The surface this nanobody covered was a stretch of helices and neighbouring strands, with both hydrophobic and charged side chains, on a Dabb family protein from an Actinomycetota bacterium.

Target: MITHVVMMKLHDPADRVEAATRLRSMQGQIPELLSVEVLIDSLGRDGCFDLVLRSTHTDEHGLIGYLEHPVHQELLAWLRPRLADRAVVDAQ

Starting nanobody: EVQLVESGGGLVQPGGSLRLSCAASGFDVFDAGMAWFRQAPGKEREGVSGIIRILGRTYYADSVKGRFTISSDNAKNTVYLQMNSLRPEDTAVYYCARVKLTPSYIVSDLKPDYWGKGTLVTVSS

Modelled complex:
Amino acid sequence: MITHVVMMKLHDPADRVEAATRLRSMQGQIPELLSVEVLIDSLGRDGCFDLVLRSTHTDEHGLIGYLEHPVHQELLAWLRPRLADRAVVDAQ
Amino acid sequence: EVQLVESGGGLVQPGGSLRLSCAASGFDVFDAGMAWFRQAPGKEREGVSGIIRILGRTYYADSVKGRFTISSDNAKNTVYLQMNSLRPEDTAVYYCARVKLTPSYIVSDLKPDYWGKGTLVTVSS
């Protein structure tokens, strides 16, 4: 099982709640997405990212299937122009 | 519209260095596979190096390992190929490409779906 963790910095932190809502909505729409959790930064300190996604996948084929899935791609089309930065960790 | 614009090619002496750049538009290089291919006169186009940021991977052909380094700058949506210790056999047209995501770690498994126009690198005394 692969755990995919993405920290995201937004150009406008006010978009955090809509971004989290859209990310969470992928649950149940993508067979390769076994679970998705989203946490929103609540303290607003300088240097912190705005939200983090934690998703799980059976293996690397599952992770790639998720990344390429039309539902994920449509969400990314909305999210991408709003992203200032991302950091990724993939763990087994 | 996807566009890939290469720059940084030129003439260099053996042992020299060049840095190739590929400015991408129409997609985010972080979410895609990106690669450099090259084609020498009379030869087939071959994979040189690749990077898939969302999967945390870099790829190198055996012939360039230790001499070439691929990197990206997400803020500029640009991929770079730093080429050091250049040899006459590195002479080729170098192409930037977008490639499909893959679980493979082998550069020859990278499958392009968009190509740049290429930039000529000549290594000659």

All structures were predicted, and every effect came from comparing modelled interfaces, with nothing measured. Numbering is sequential along each chain and follows no antibody scheme.

At the start, CDR1 faced the target's arginines: Asp28 formed a salt bridge with Arg86, Asp31 paired with Arg80 and Arg86, and Phe30 lay against Arg86 and Val88. In CDR2, Ile54 touched target His4 and Leu67, Leu55 covered target Leu63, Ile64 and Leu67, and Arg57 paired with target Glu60. In CDR3, Leu101 met target Leu67, and Pro103 rested on target Glu60, His61 and Ile64. Each step began from the best design so far, the baseline.

The first step, Leu101 to Val with Tyr105 to Gln, gave a much poorer predicted binder. No reliable binding arrangement emerged. The shorter valine may have fallen short of target Leu67, although Tyr105, which only grazed target Glu60, could also have mattered.

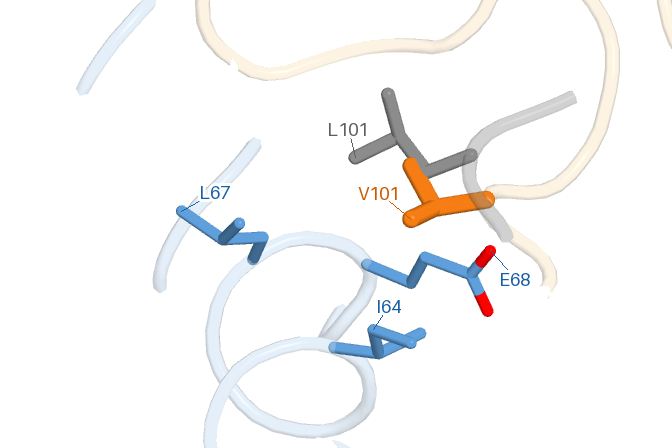
Leu101 to Val near target Ile64, Leu67 and Glu68, with the old side chain gray, the new one orange and target residues blue. These views use one predicted model apiece and draw its polar contacts as dashes; the text follows the consensus of the predictions, so the two can differ.

With Asp31 to Tyr, Leu55 to Ile and Leu101 to Lys, the modelled interaction got far weaker. The nanobody's placement became uncertain. Tyrosine lacks the charge that paired with both target arginines, and lysine brings a charge to a hydrophobic contact, so either could have contributed.

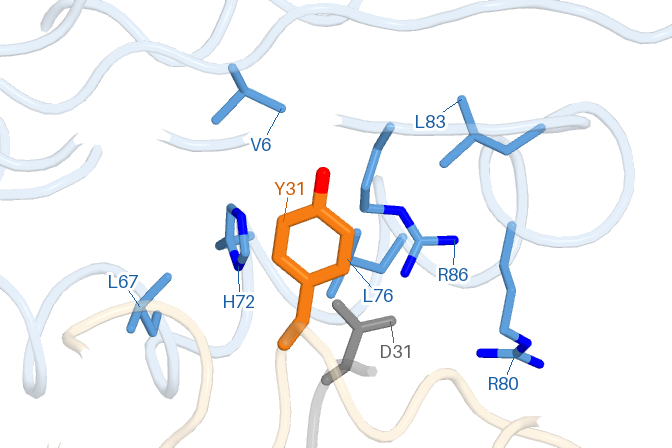
Asp31 to Tyr among target Leu76, Arg80 and Arg86.

Asp31 to Val, Leu101 to Ile and Tyr105 to Arg were together expected to hurt. The complex was too uncertain to read new contacts from, but valine could not have kept the salt bridges to target Arg80 and Arg86.

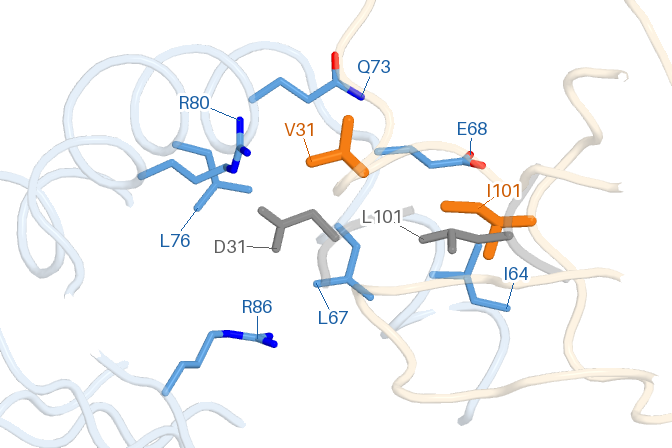
Leu101 to Ile and Asp31 to Val, with target Ile64, Leu67, Arg80 and Arg86.

Arg57 to Lys with Pro103 to Val made a better predicted binder, which became the baseline. Lysine preserved the salt bridge to target Glu60. Valine stayed on target Glu60 and His61 but left Ile64, which binder Leu101 now touched, while binder Leu55 came off target Leu67. Removing the rigid proline may have let CDR3 settle differently, though neither substitution was tried alone.

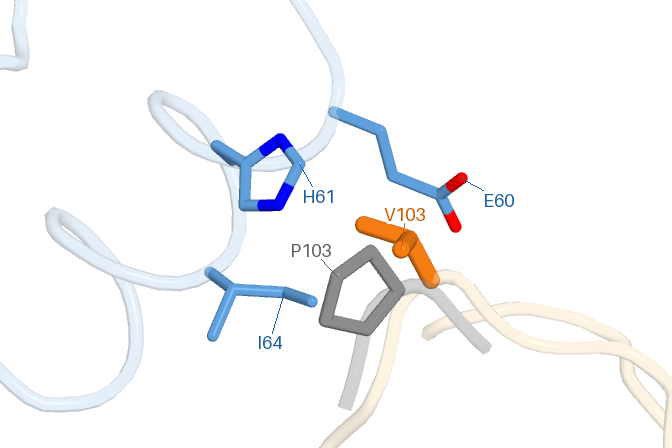
Pro103 to Val beside target Glu60, His61 and Ile64.

Next came Phe30 to Trp, Leu55 to Phe and Leu101 to Arg, predicted to be very damaging. No dependable complex formed. Larger rings may have crowded target Val88 and the Leu63 and Ile64 pair, and arginine seemed a poor match for the nonpolar surface under binder Leu101.

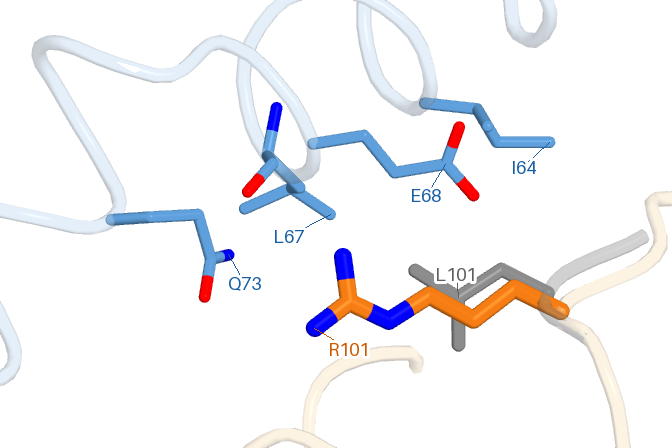
Leu101 to Arg near target Ile64, Leu67 and Glu68.

Ile54 to Val, Lys57 to Arg and Tyr105 to Arg weakened the modelled interaction. Both arginines formed salt bridges with target Glu60, while the smaller valine kept target Leu67 but lost His4. The extra charge pair apparently did not make up for the other changes.

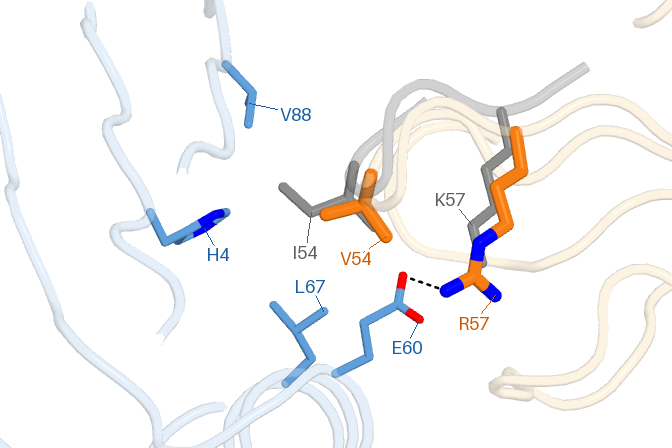
Ile54 to Val and Lys57 to Arg, with target His4, Glu60 and Leu67.

Pairing Asp31 to Tyr with Lys57 to Arg produced a far poorer predicted binder. Its position on the target was unresolved. Since Arg57 had paired with target Glu60 in earlier designs, the likelier cause was losing the aspartate that engaged both target arginines.

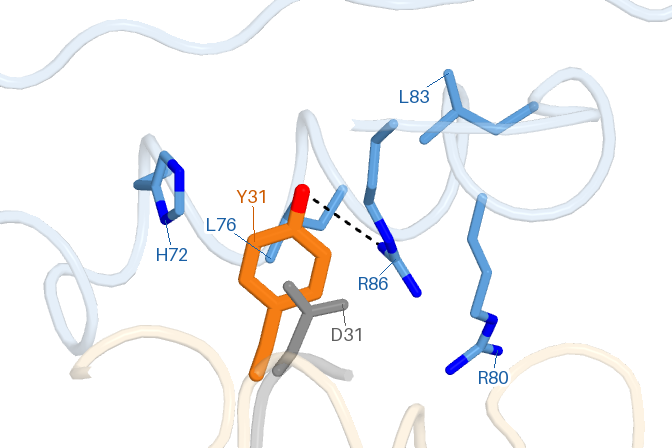
Asp31 to Tyr near target Leu76, Arg80 and Arg86.

Leu55 to Asp with Leu101 to Ser was expected to hurt badly. The leucines had jointly covered target Leu63, Ile64 and Leu67. Neither replacement held a steady contact, and the nanobody sat differently, probably because small polar groups offer little to a hydrophobic helix face.

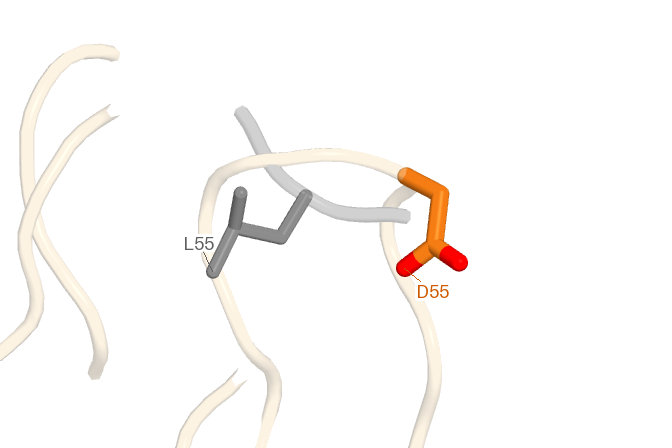
Leu55 to Asp, with the old binder superimposed on the new placement.

After Ile54 to Tyr and Leu101 to Ile, the modelled interaction was much weaker. Both original residues had touched target Leu67, and the variant had no trustworthy fit. A bulky ring or a shifted branch point may have spoiled the packing there.

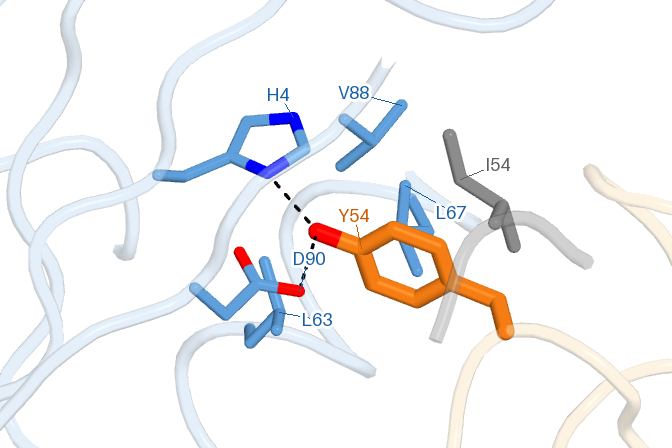
Ile54 to Tyr among target His4, Leu63, Leu67 and Val88.

Ile54 to Leu, Lys57 to Ser and Leu101 to Pro were predicted to be highly damaging. New contacts could not be assigned, but serine cannot form a salt bridge with target Glu60, and proline may have distorted CDR3 over target Ile64 and Leu67.

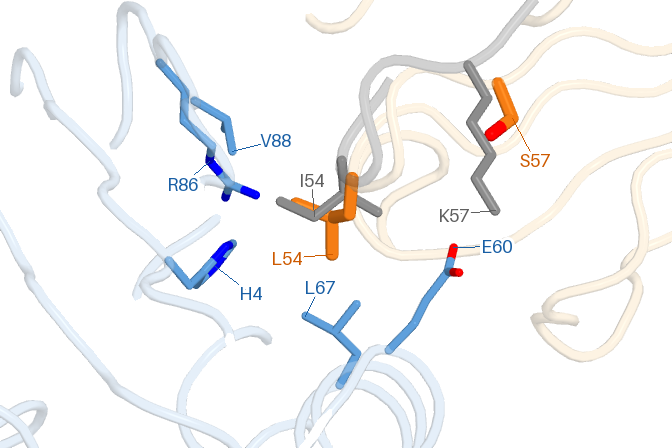
Ile54 to Leu and Lys57 to Ser, with target His4, Glu60 and Leu67.

Leu55 to Met, Ile106 to Ser and Asp109 to Gly strengthened the modelled interaction, and all were carried forward. Methionine, flexible and still hydrophobic, reached target Leu67 as well as Leu63 and Ile64. Binder positions 106 and 109 made no lasting contact before or after, yet Tyr105 gained packing and a hydrogen bond with target Glu60. The benefit could have come from methionine, an adjusted CDR3, or both.

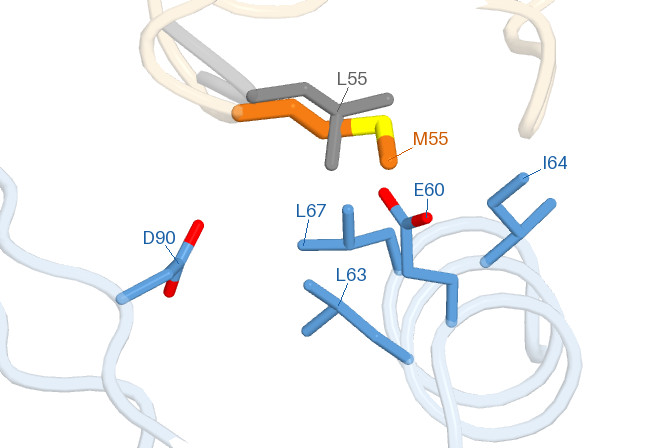
Leu55 to Met beside target Leu63, Ile64 and Leu67.

Val103 to Thr with Tyr105 to Glu was predicted to be advantageous and set the new baseline. Threonine, close to valine in shape but more polar, kept target Glu60 and His61, and binder Met55 gained a contact with Glu60. However, Glu105 gave up the hydrogen bond and put a negative charge near that same target glutamate. The contacts did not fully explain this gain.

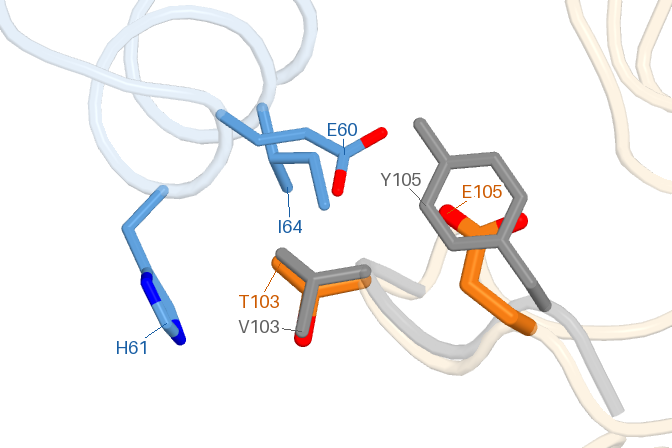
Val103 to Thr and Tyr105 to Glu near target Glu60, His61 and Ile64.

The step combining Phe30 to Leu, Ile54 to Val and Thr103 to Val gave a much poorer predicted binder. It found no convincing position. Val103 had been accommodated before, so suspicion fell more on the smaller side chains facing target Arg86, Val88 and Leu67.

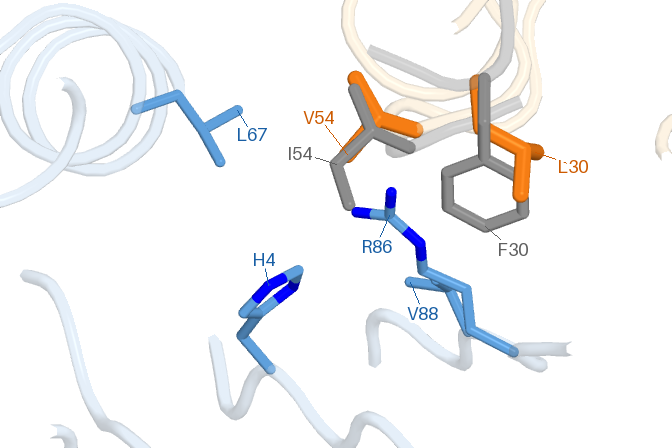
Ile54 to Val and Phe30 to Leu, with target His4, Leu67, Arg86 and Val88.

Arg53 to Pro with Leu101 to Thr made the modelled interaction far weaker. The arrangement was uncertain. Binder Arg53 had only brushed target Arg86 and Val88, but proline could have bent CDR2, and threonine offers less nonpolar surface to target Ile64 and Leu67.

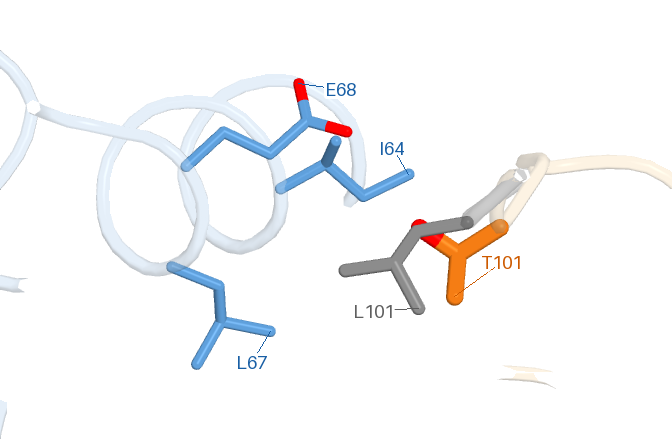
Leu101 to Thr, overlaid on the earlier design's placement, near target Ile64, Leu67 and Glu68.

At the same positions, Arg53 to Glu and Leu101 to Ala were expected to hurt severely. Glutamate might seem suited to nearby target Arg86, but no credible complex appeared, perhaps because alanine removed most of the side chain covering target Ile64 and Leu67.

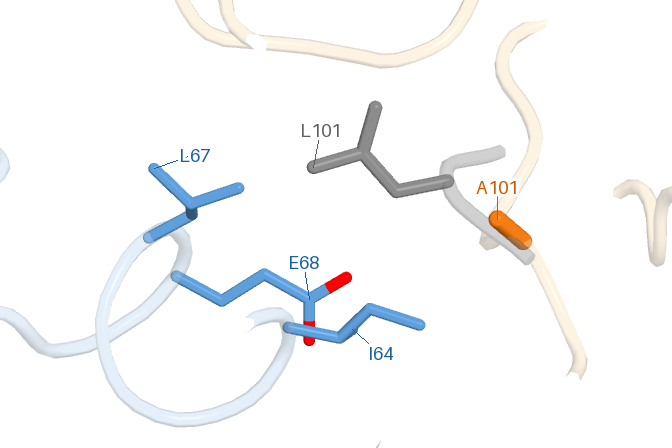
Leu101 to Ala beside target Ile64, Leu67 and Glu68.

Asp28 to Glu with Ile54 to Thr was predicted to be very damaging. The binding geometry was left unclear. Asp28 had by then paired with target Arg80 and Arg86, and a longer acid may have fitted poorly. Threonine also made the residue facing target Leu67 smaller and more polar.

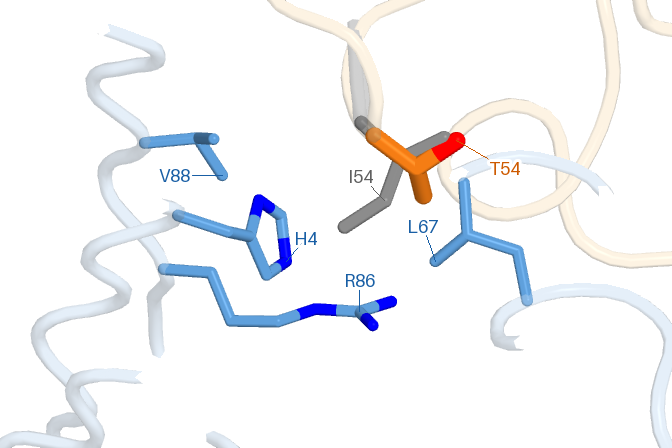
Ile54 to Thr among target His4, Leu67, Arg86 and Val88.

Arg53 to Tyr and Lys57 to Thr yielded a far poorer predicted binder. Tyrosine packed against target Arg86 and made a backbone hydrogen bond with it, but threonine lost the salt bridge to target Glu60. Binder Phe30 moved off target Val88 and onto Leu76, Arg80 and Leu83, while binder Asp28 lost its bridge to target Arg86 and binder Asp31 left target Leu76. These losses seemingly outweighed the new contacts.

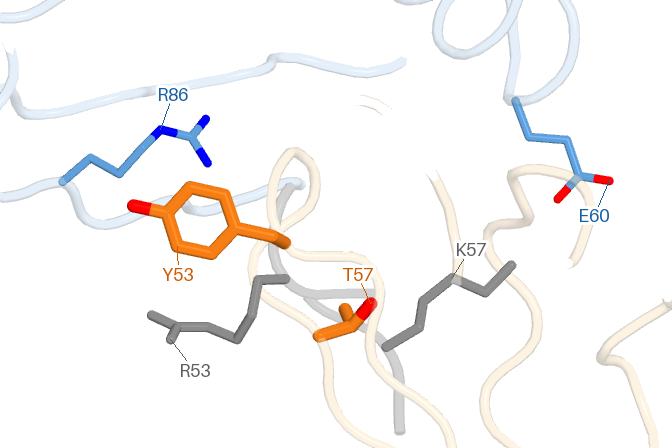
Arg53 to Tyr and Lys57 to Thr, with target Glu60 and Arg86.

With Arg53 to Tyr, Leu101 to Tyr and Thr102 to Pro, the modelled interaction got much weaker. The nanobody could not be placed reliably. A ring at position 101 may have been too bulky for target Ile64 and Leu67, and although Thr102 had only skimmed Ile64, proline could have reshaped the loop.

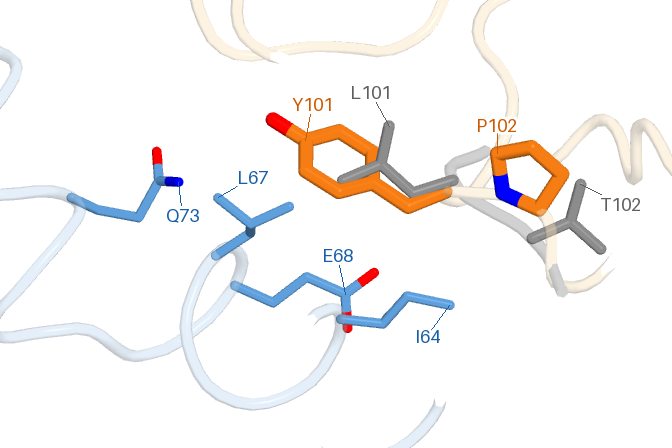
Leu101 to Tyr and Thr102 to Pro near target Ile64, Leu67 and Glu68.

The best design overall carried Met55, Lys57, Thr103, Glu105, Ser106 and Gly109. It was a far better predicted binder than the start, with a confidently modelled interface.

Final nanobody: EVQLVESGGGLVQPGGSLRLSCAASGFDVFDAGMAWFRQAPGKEREGVSGIIRIMGKTYYADSVKGRFTISSDNAKNTVYLQMNSLRPEDTAVYYCARVKLTTSESVSGLKPDYWGKGTLVTVSS

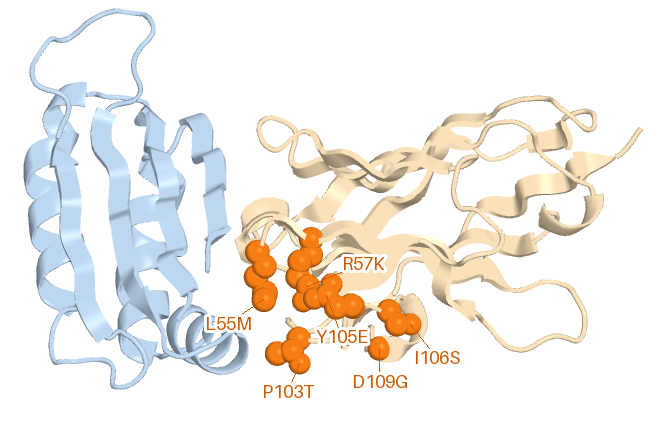
The whole final complex, with the target pale blue, the binder pale orange and side chains that differ from the start as orange spheres.

For this target, the predictions favored a hydrophobic centre flanked by charge pairs. Binder Ile54, Met55 and Leu101 supplied aliphatic cover for target Leu63, Ile64 and Leu67. On one side, binder Asp28 and Asp31 gave target Arg80 and Arg86 short acidic partners, with the binder's Phe30 ring against Arg86 and Val88. On the other, target Glu60 suited a positive residue at binder position 57, with a compact one such as threonine at 103.

The predictions argued against removing those charges, making the centre polar or filling it with aromatic rings. Every variant that replaced Leu101 or Ile54 fared worse, though always alongside other substitutions, so keeping both would be the cautious choice.